# Mutating a nanobody against the chemotaxis protein CheY

The target is the chemotaxis protein CheY from Bacteroidota.

Target sequence: MKSKHLLIVDDEPAILKLLQFILSKDYTVTLKNNGLEAVLWLEEGNKPDLIILDINMPYFNGQEFFKSLKVSGLFQEIPVIILTGHTDIDQLKADLQFPVAAIIPKPFNPSILQNAVKSFARSRSEIF

Starting nanobody, numbered sequentially along the chain: QVQLQESGGGLVQAGGSLRLSCAKSGRNFSFKYMGWFRQAPGKEREFVAAINLDSGGANYADSVKGRFTILRDKGMNTAYLQMNSLEPEDTAVYYCAANRLLGGSNERSGFWGQGTQVTVSS

In silico complex, binder last:
């Protein structure tokens, strides 16, 4: 028996600390405070069951990163939950051009985030 | 093959400055992001700074904000780390890293350098 593995990418230390606090009881959690390290971690052969991604990192284009995941043969099946600051959610969905598991605006309700993670971190086979 | 090569490390007194550089060698390959990590003896490797080579946007670890500056050289896929007000706690092997985002399963998009020693004496 092995807990599901989450990759969390967000450049705000307070968000990473909060997410670690609320998720580490039920999940193995890897935190990356920068997109460069997140890509390197994936390229080293790590494959999480779910990714939580801040789309609004000023140094790192989160939309390009999301799209690169979805065209990758190794990572395209990993569900992605997007955290976003005050953006037009409908426009963001149109710009992404690929299915996203959920989009959660910041500030977020921890229970809503936990429920989204629970829904999408399950085995893929449970949906059939 | 693509390789990253760090330079500029060495011994410096506390309060001093060093400038690290990271240069690409090998085949023609354009990175989107470059950055610096460091590892002190007995500790895990930690993030120091990263820069978007297209936009120039940068991010820093809290422990180095205000003292370190990451810089880029447009078109050369080169990053620099200007380190000011160095403290003995900054002593570590500094690694350059770079990537161009994820690609297909058969192509690496991310690379590490071999590291350069920085030693800050009191």
């Amino acid at each position: 028996m092995k807990s599901k593995h989450l990759l969390i990418v967000d450049d705000e230390p307070a968000i990473l600390k909060l997410l670690q606090f609320i998720l580490s009881k039920d999940y193995t959690v890897t935190l990356k405070n920068n997109g460069l390290e997140a890509v390197l971690w994936l390229e080293e052969g790590n494959k999480p069951d779910l990714i939580i991604l801040d789309i609004n990192m000023p140094y790192f284009n989160g939309q390009e990163f999301f799209k690169s995941l979805k065209v990758s043969g190794l990572f395209q099946e990993i569900p992605v939950i997007i955290l976003t600051g005050h953006t037009d959610i409908d426009q963001l969905k149109a710009d992404l051009q690929f299915p996203v598991a959920a989009i959660i605006p910041k500030p977020f309700n921890p229970s809503i985030l936990q429920n989204a993670v629970k829904s999408f971190a399950r085995s893929r086979s449970e949906i059939f | 093959q693509v390789q990253l090569q760090e330079s500029g490390g060495g011994l410096v007194q506390a309060g001093g400055s060093l400038r690290l550089s990271c240069a690409k060698s090998g085949r023609n390959f354009s990175f989107k992001y470059m950055g610096w990590f460091r590892q002190a003896p007995g500790k895990e490797r930690e993030f120091v700074a990263a820069i978007n080579l297209d936009s120039g946007g940068a991010n820093y670890a809290d422990s180095v904000k205000g003292r370190f500056t990451i810089l880029r050289d447009k078109g050369m896929n080169t990053a620099y780390l200007q380190m000011n007000s160095l403290e003995p706690e900054d002593t570590a092997v500094y690694y350059c890293a770079a990537n161009r985002l994820l690609g297909g399963s058969n192509e690496r998009s991310g690379f590490w350098g071999q590291g350069t020693q920085v030693t800050v004496s009191s």

Every structure and binding effect described here is predicted by computation, not measured.

## 1. Y33->W + S105->L + S109->H

Binder Y33 (CDR1) rests against target F60 and hydrogen-bonds to the N61 backbone. In CDR3, S109 hydrogen-bonds to target E43, while S105 makes no lasting contact. The variant ranks far lower than the start. It has no reliable docked position, so the responsible mutation cannot be identified.

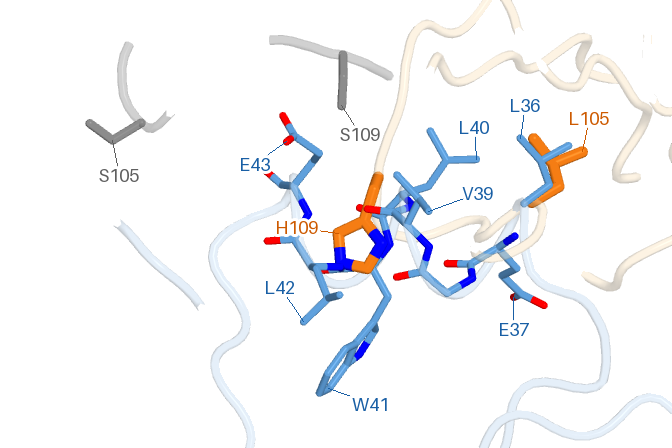
S109->H and S105->L are overlaid on the earlier pose near target L36 to E43, with old side chains gray, new ones orange and target residues blue. Only one of the repeated predictions is pictured each time, with dashes for its possible hydrogen bonds; the text goes by what most predictions agree on, which may be fewer bonds.

## 2. L102->F

Binder L102 (CDR3) sits among target V39, E43, S68, L69 and F75. The mutation is predicted to stabilize the complex and is carried forward. Phenylalanine keeps these contacts and adds target L42 and F65, suggesting that its larger ring better fills this mostly hydrophobic pocket.

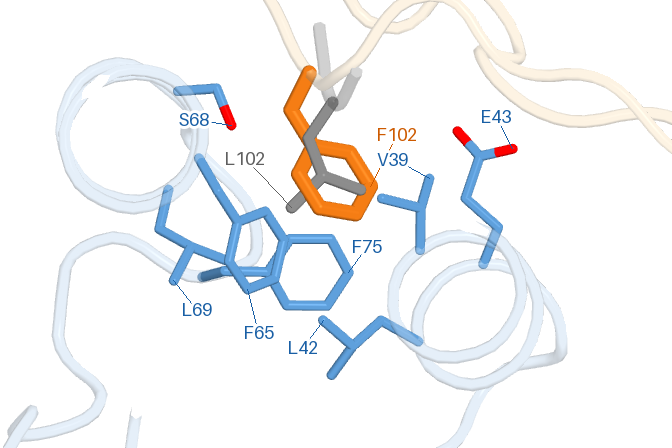
L102->F is shown with target V39, L42, E43, F65, S68, L69 and F75.

## 3. G104->R + R108->K

In CDR3, binder G104 grazes target V71 and R108 grazes target E43. The pair ranks higher than the best design so far, and both mutations are kept. The new residues touch the same partners just as lightly, so the contacts do not explain the gain.

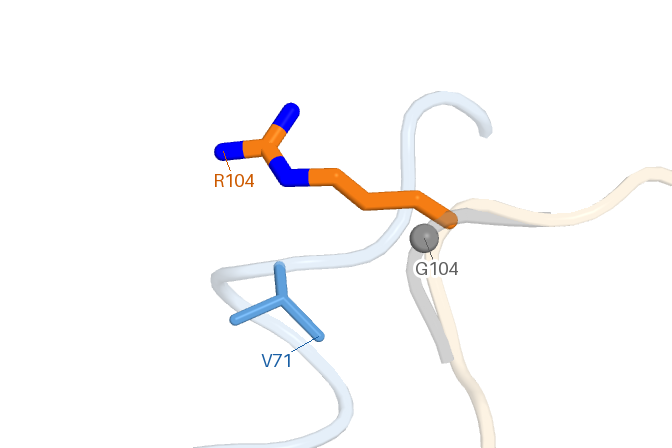
G104->R is shown beside target V71.

## 4. G57->I + K108->R + G110->A

Binder G57 (CDR2) and K108 lightly touch target Y59 and E43, respectively, and the G110 backbone (CDR3) hydrogen-bonds to E43. Together the mutations are predicted to destabilize the complex. I57 meets target P58 and Y59, binder N52 settles against Y59, and R108 stays peripheral. A110 contacts target L40 and E43 but loses the hydrogen bond, which may outweigh the added packing.

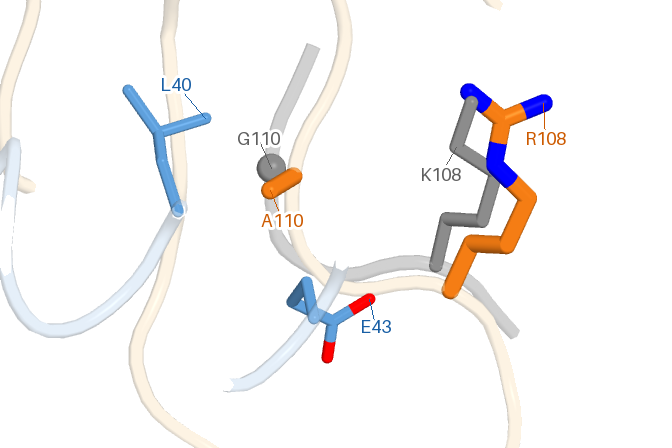
G110->A and K108->R are shown with target L40 and E43.

## 5. N52->S + G57->S + L101->E

Binder N52 and G57 (CDR2) only brush target Y59, whereas L101 (CDR3) lies against target F60, E64 and F65. A much lower ranking follows. S52 makes no stable contact, S57 touches Y59, and E101 brings a negative charge close to target E64. Repulsion and lost hydrophobic packing at 101 are the likeliest causes, although that mutation is not tested alone.

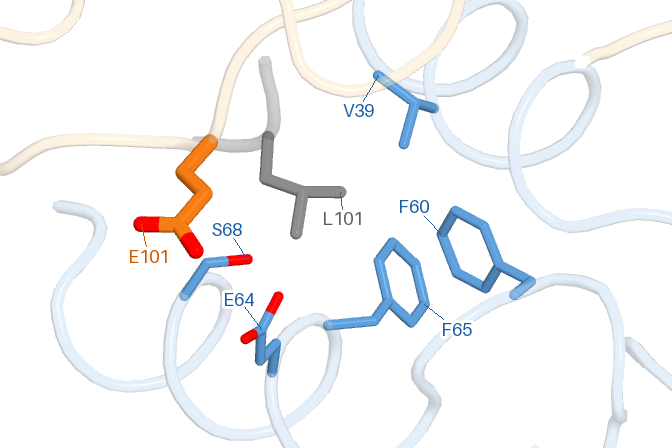
L101->E is shown among target V39, F60, E64, F65 and S68.

## 6. A98->R + F102->I

Binder A98 (CDR3) is in marginal contact with target L36 and L40, and F102 fills the pocket around target V39, L69 and F75. This variant ranks far below the best design so far. No dependable binding geometry emerges. A long, charged arginine may fit poorly beside two leucines, and isoleucine may underfill the pocket.

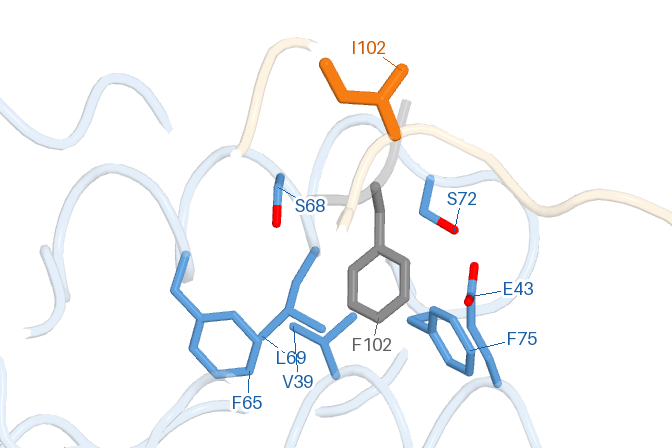
F102->I is overlaid on the earlier pose, with target V39, F65, L69 and F75 among its neighbors.

## 7. G110->A

Binder G110 hydrogen-bonds to target E43 through its backbone. On its own, the mutation is predicted to destabilize the complex. A110 touches target L40 and E43, and binder A97 also reaches L40, but the hydrogen bond disappears, as in round 4. That bond appears to be worth more than the extra nonpolar contact.

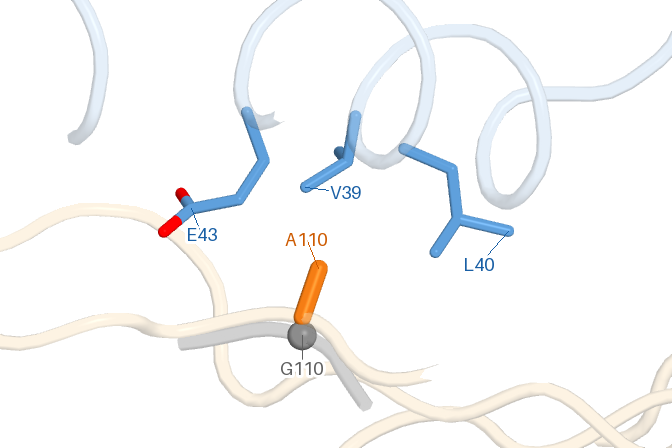
G110->A is shown with target V39, L40 and E43.

## 8. Y33->V + N52->I + A98->G

Binder Y33 engages target F60 and N61, while N52 skims target Y59 and A98 skims target L36 and L40. The combination ranks much lower. Its placement on the target is uncertain. Valine lacks both the ring and the hydroxyl of tyrosine, a plausible cause that cannot be separated from the other mutations.

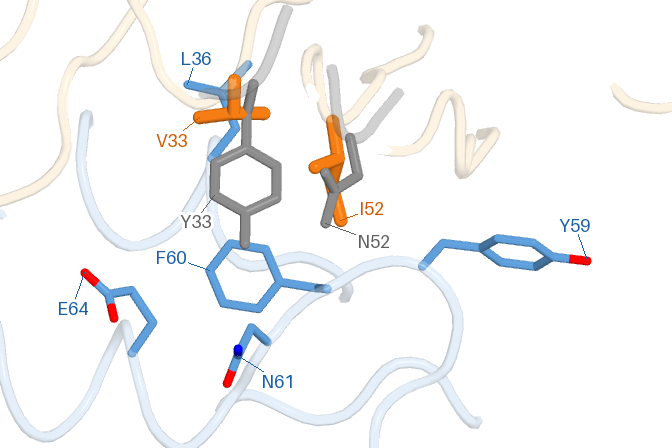
Y33->V and N52->I are shown with target L36, Y59, F60, N61 and E64.

## 9. L101->A + F102->I + S109->K

Binder L101 covers target F60, E64 and F65, F102 occupies the adjacent pocket, and S109 makes backbone and side-chain hydrogen bonds to target E43. The predicted effect is a large destabilization. A101 only grazes target S68. I102 gains a backbone hydrogen bond to S68 but no longer reaches target L42, L69 or F75. K109 touches E43, keeping only the backbone bond. Shrinking two neighboring hydrophobic side chains probably accounts for much of the loss.

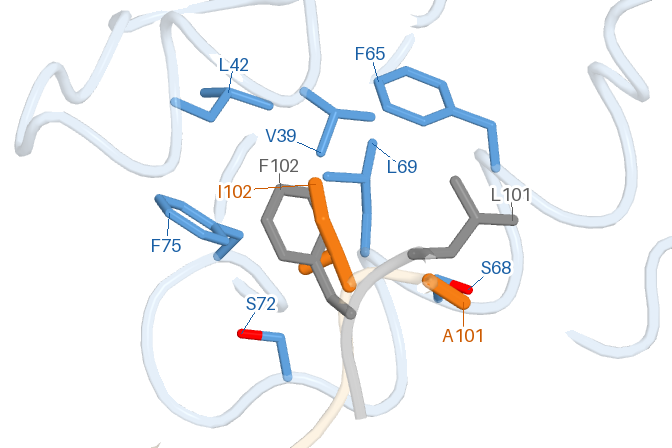
F102->I and L101->A are shown with target residues including V39, F65, S68 and F75.

## 10. N52->L + N99->W + K108->R

Binder N99 (CDR3) lies against target L36 and V39, while N52 and K108 have faint contacts with target Y59 and E43, respectively. The ranking drops steeply, and the model finds no convincing arrangement of the complex. Tryptophan may be too bulky at 99, though the three effects are not separable.

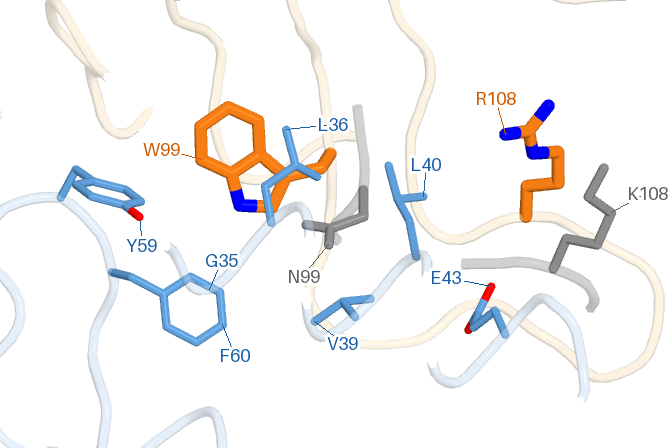
N99->W and K108->R are shown near target L36, V39, L40 and E43.

## 11. G57->Y + S109->R

Binder G57 hardly reaches target Y59, and S109 forms two hydrogen bonds with target E43. This pair ranks lower than the best design so far. Y57 leans on target P58 and Y59, while R109 keeps only the backbone bond and forms no salt bridge. As with lysine in round 9, a long basic side chain seems a poor substitute for the serine hydroxyl.

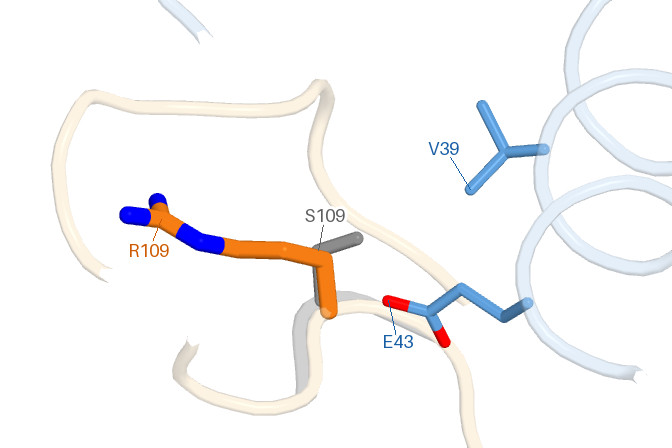
S109->R is shown with target V39 and E43.

## 12. G57->I + N99->I + G110->T

Binder G57 is at the edge of target Y59, N99 contacts target L36 and V39, and the G110 backbone bonds to target E43. The three mutations are predicted to stabilize the complex, and all are carried forward. I57 rests on Y59, joined by binder Y33 and A50, and I99 touches L36. T110 contacts target L40, retains the backbone bond and adds a side-chain hydrogen bond to E43.

There are costs: binder F37 loses target L36 and E37, binder L101 loses target F65, and binder D54 approaches the like-charged target E64. Threonine may help by supplying both packing and hydrogen bonding, where alanine supplies only packing, but no mutation here can be credited individually.

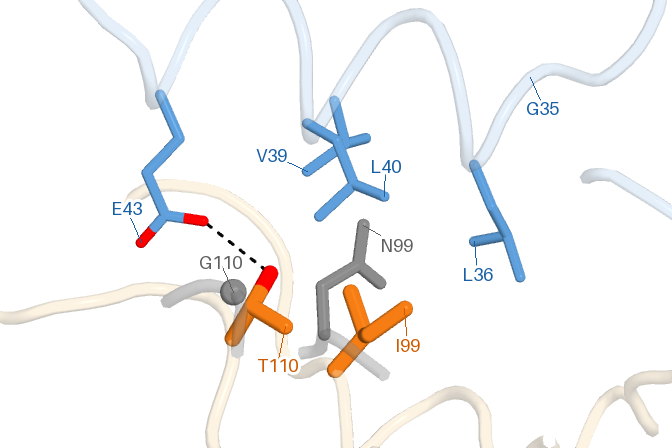
G110->T and N99->I are shown with target L36, V39, L40 and E43.

## 13. I57->V + N59->W

Binder I57 and N59 (CDR2) both contact target Y59. The ranking is essentially unchanged, and the pair is not adopted. V57 keeps its contact. W59 touches target L36 and Y59 and hydrogen-bonds to target N34, and binder L101 gains target F60. Binder Y33 and A50 lose Y59, however, so gains and losses may cancel.

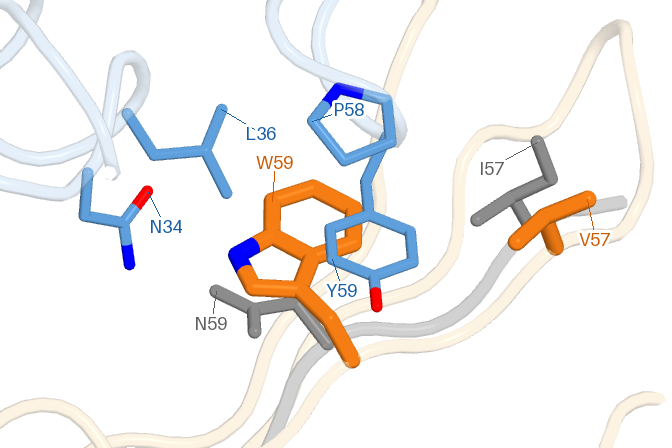
N59->W and I57->V are shown with target N34, L36, P58 and Y59.

## 14. R104->A

In the best design so far, binder R104 lies against target V71. Alanine leaves predicted stability about the same, so arginine stays. A104 only brushes target V71 and G73, which suggests that the long, charged side chain contributes little here.

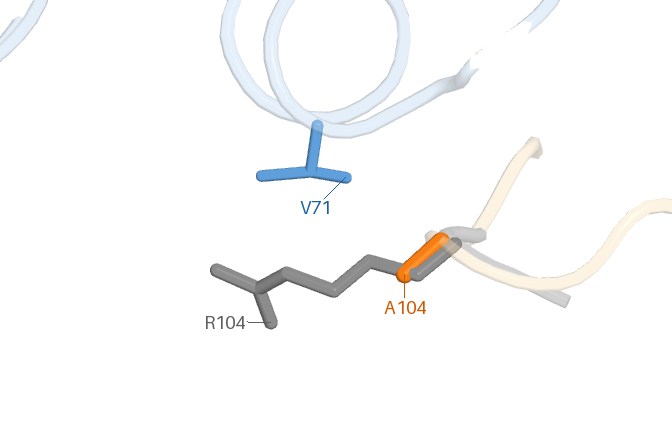
R104->A is shown beside target V71.

## 15. I99->L + R104->K

Binder I99 touches target L36, and R104 touches target V71. The variant ranks about level with the best design so far and is not kept. L99 reaches target V39 as well as L36, while K104 has a lighter contact with V71. Both positions appear to tolerate conservative substitution.

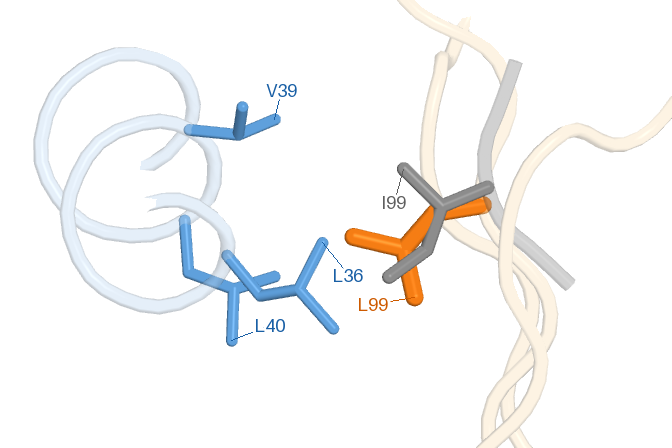
I99->L is shown with target L36, V39 and L40.

## 16. N59->V

Binder N59 sits against target Y59. Valine is predicted to destabilize the complex. V59 still touches the tyrosine, but binder Y33 and A50 no longer do. Tryptophan causes the same losses in round 13 while adding contacts, so valine may fare worse because it offers no compensation.

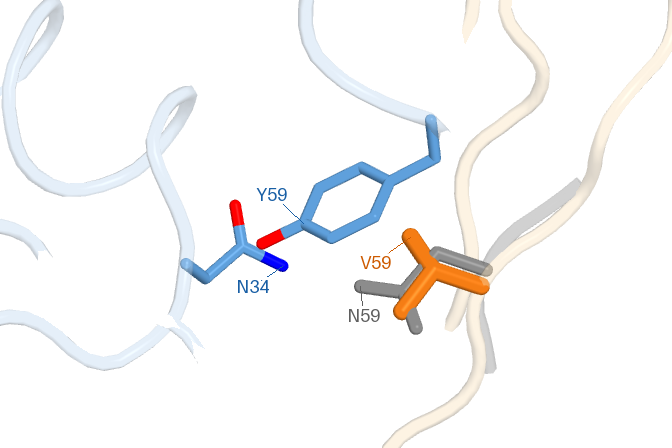
N59->V is shown with target N34 and Y59.

## 17. Y33->W + L101->V

Binder Y33 now contacts target L36, Y59 and F60 and bonds to the N61 backbone, while L101 touches target E64 and S68. The pair ranks far lower and has no trustworthy docked structure. Tryptophan lacks the tyrosine hydroxyl and valine has less reach than leucine, so either could be responsible.

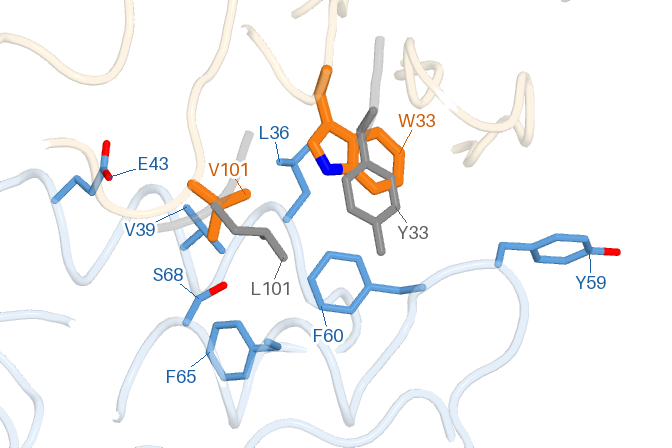
Y33->W and L101->V are shown with target residues including L36, Y59, F60 and S68.

## The best design and what the target favors

The best design is that of round 12, carrying G57->I + N99->I + L102->F + G104->R + R108->K + G110->T. It ranks far higher than the start, and its interface is predicted with confidence.

Final sequence: QVQLQESGGGLVQAGGSLRLSCAKSGRNFSFKYMGWFRQAPGKEREFVAAINLDSGIANYADSVKGRFTILRDKGMNTAYLQMNSLEPEDTAVYYCAAIRLFGRSNEKSTFWGQGTQVTVSS

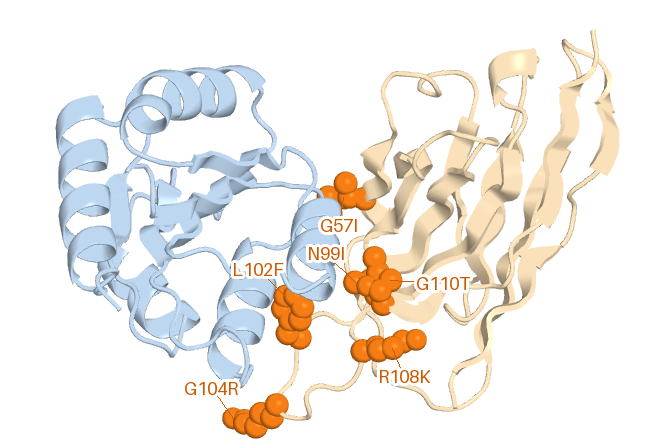
The final complex is shown with the target pale blue, the binder pale orange and side chains that differ from the start as orange spheres.

The predictions favor a large hydrophobic residue at binder 102, in the pocket lined by target V39, L42, F65, L69 and F75. Phenylalanine there is the only gain traced to a single mutation. At target E43, they favor small hydroxyl side chains at binder 109 and 110, with the backbone hydrogen bonds intact.

Binder Y33 and L101 appear worth keeping, since every variant altering either ranks far lower, though always alongside other mutations. Target Y59 is well served by binder Y33, A50, I57 and N59 together, and target L36 accepts isoleucine or leucine at binder 99. Framework F37 and W112 cover target L40, and binder K32 forms a salt bridge with target E64. Position 104 is tolerant.

The predictions disfavor alanine at binder 110 and valine at 59. On weaker evidence from combined mutations, they also argue against an acidic residue at 101, smaller side chains at 101 or 102, long basic ones at 109, and very bulky ones at 98 or 99.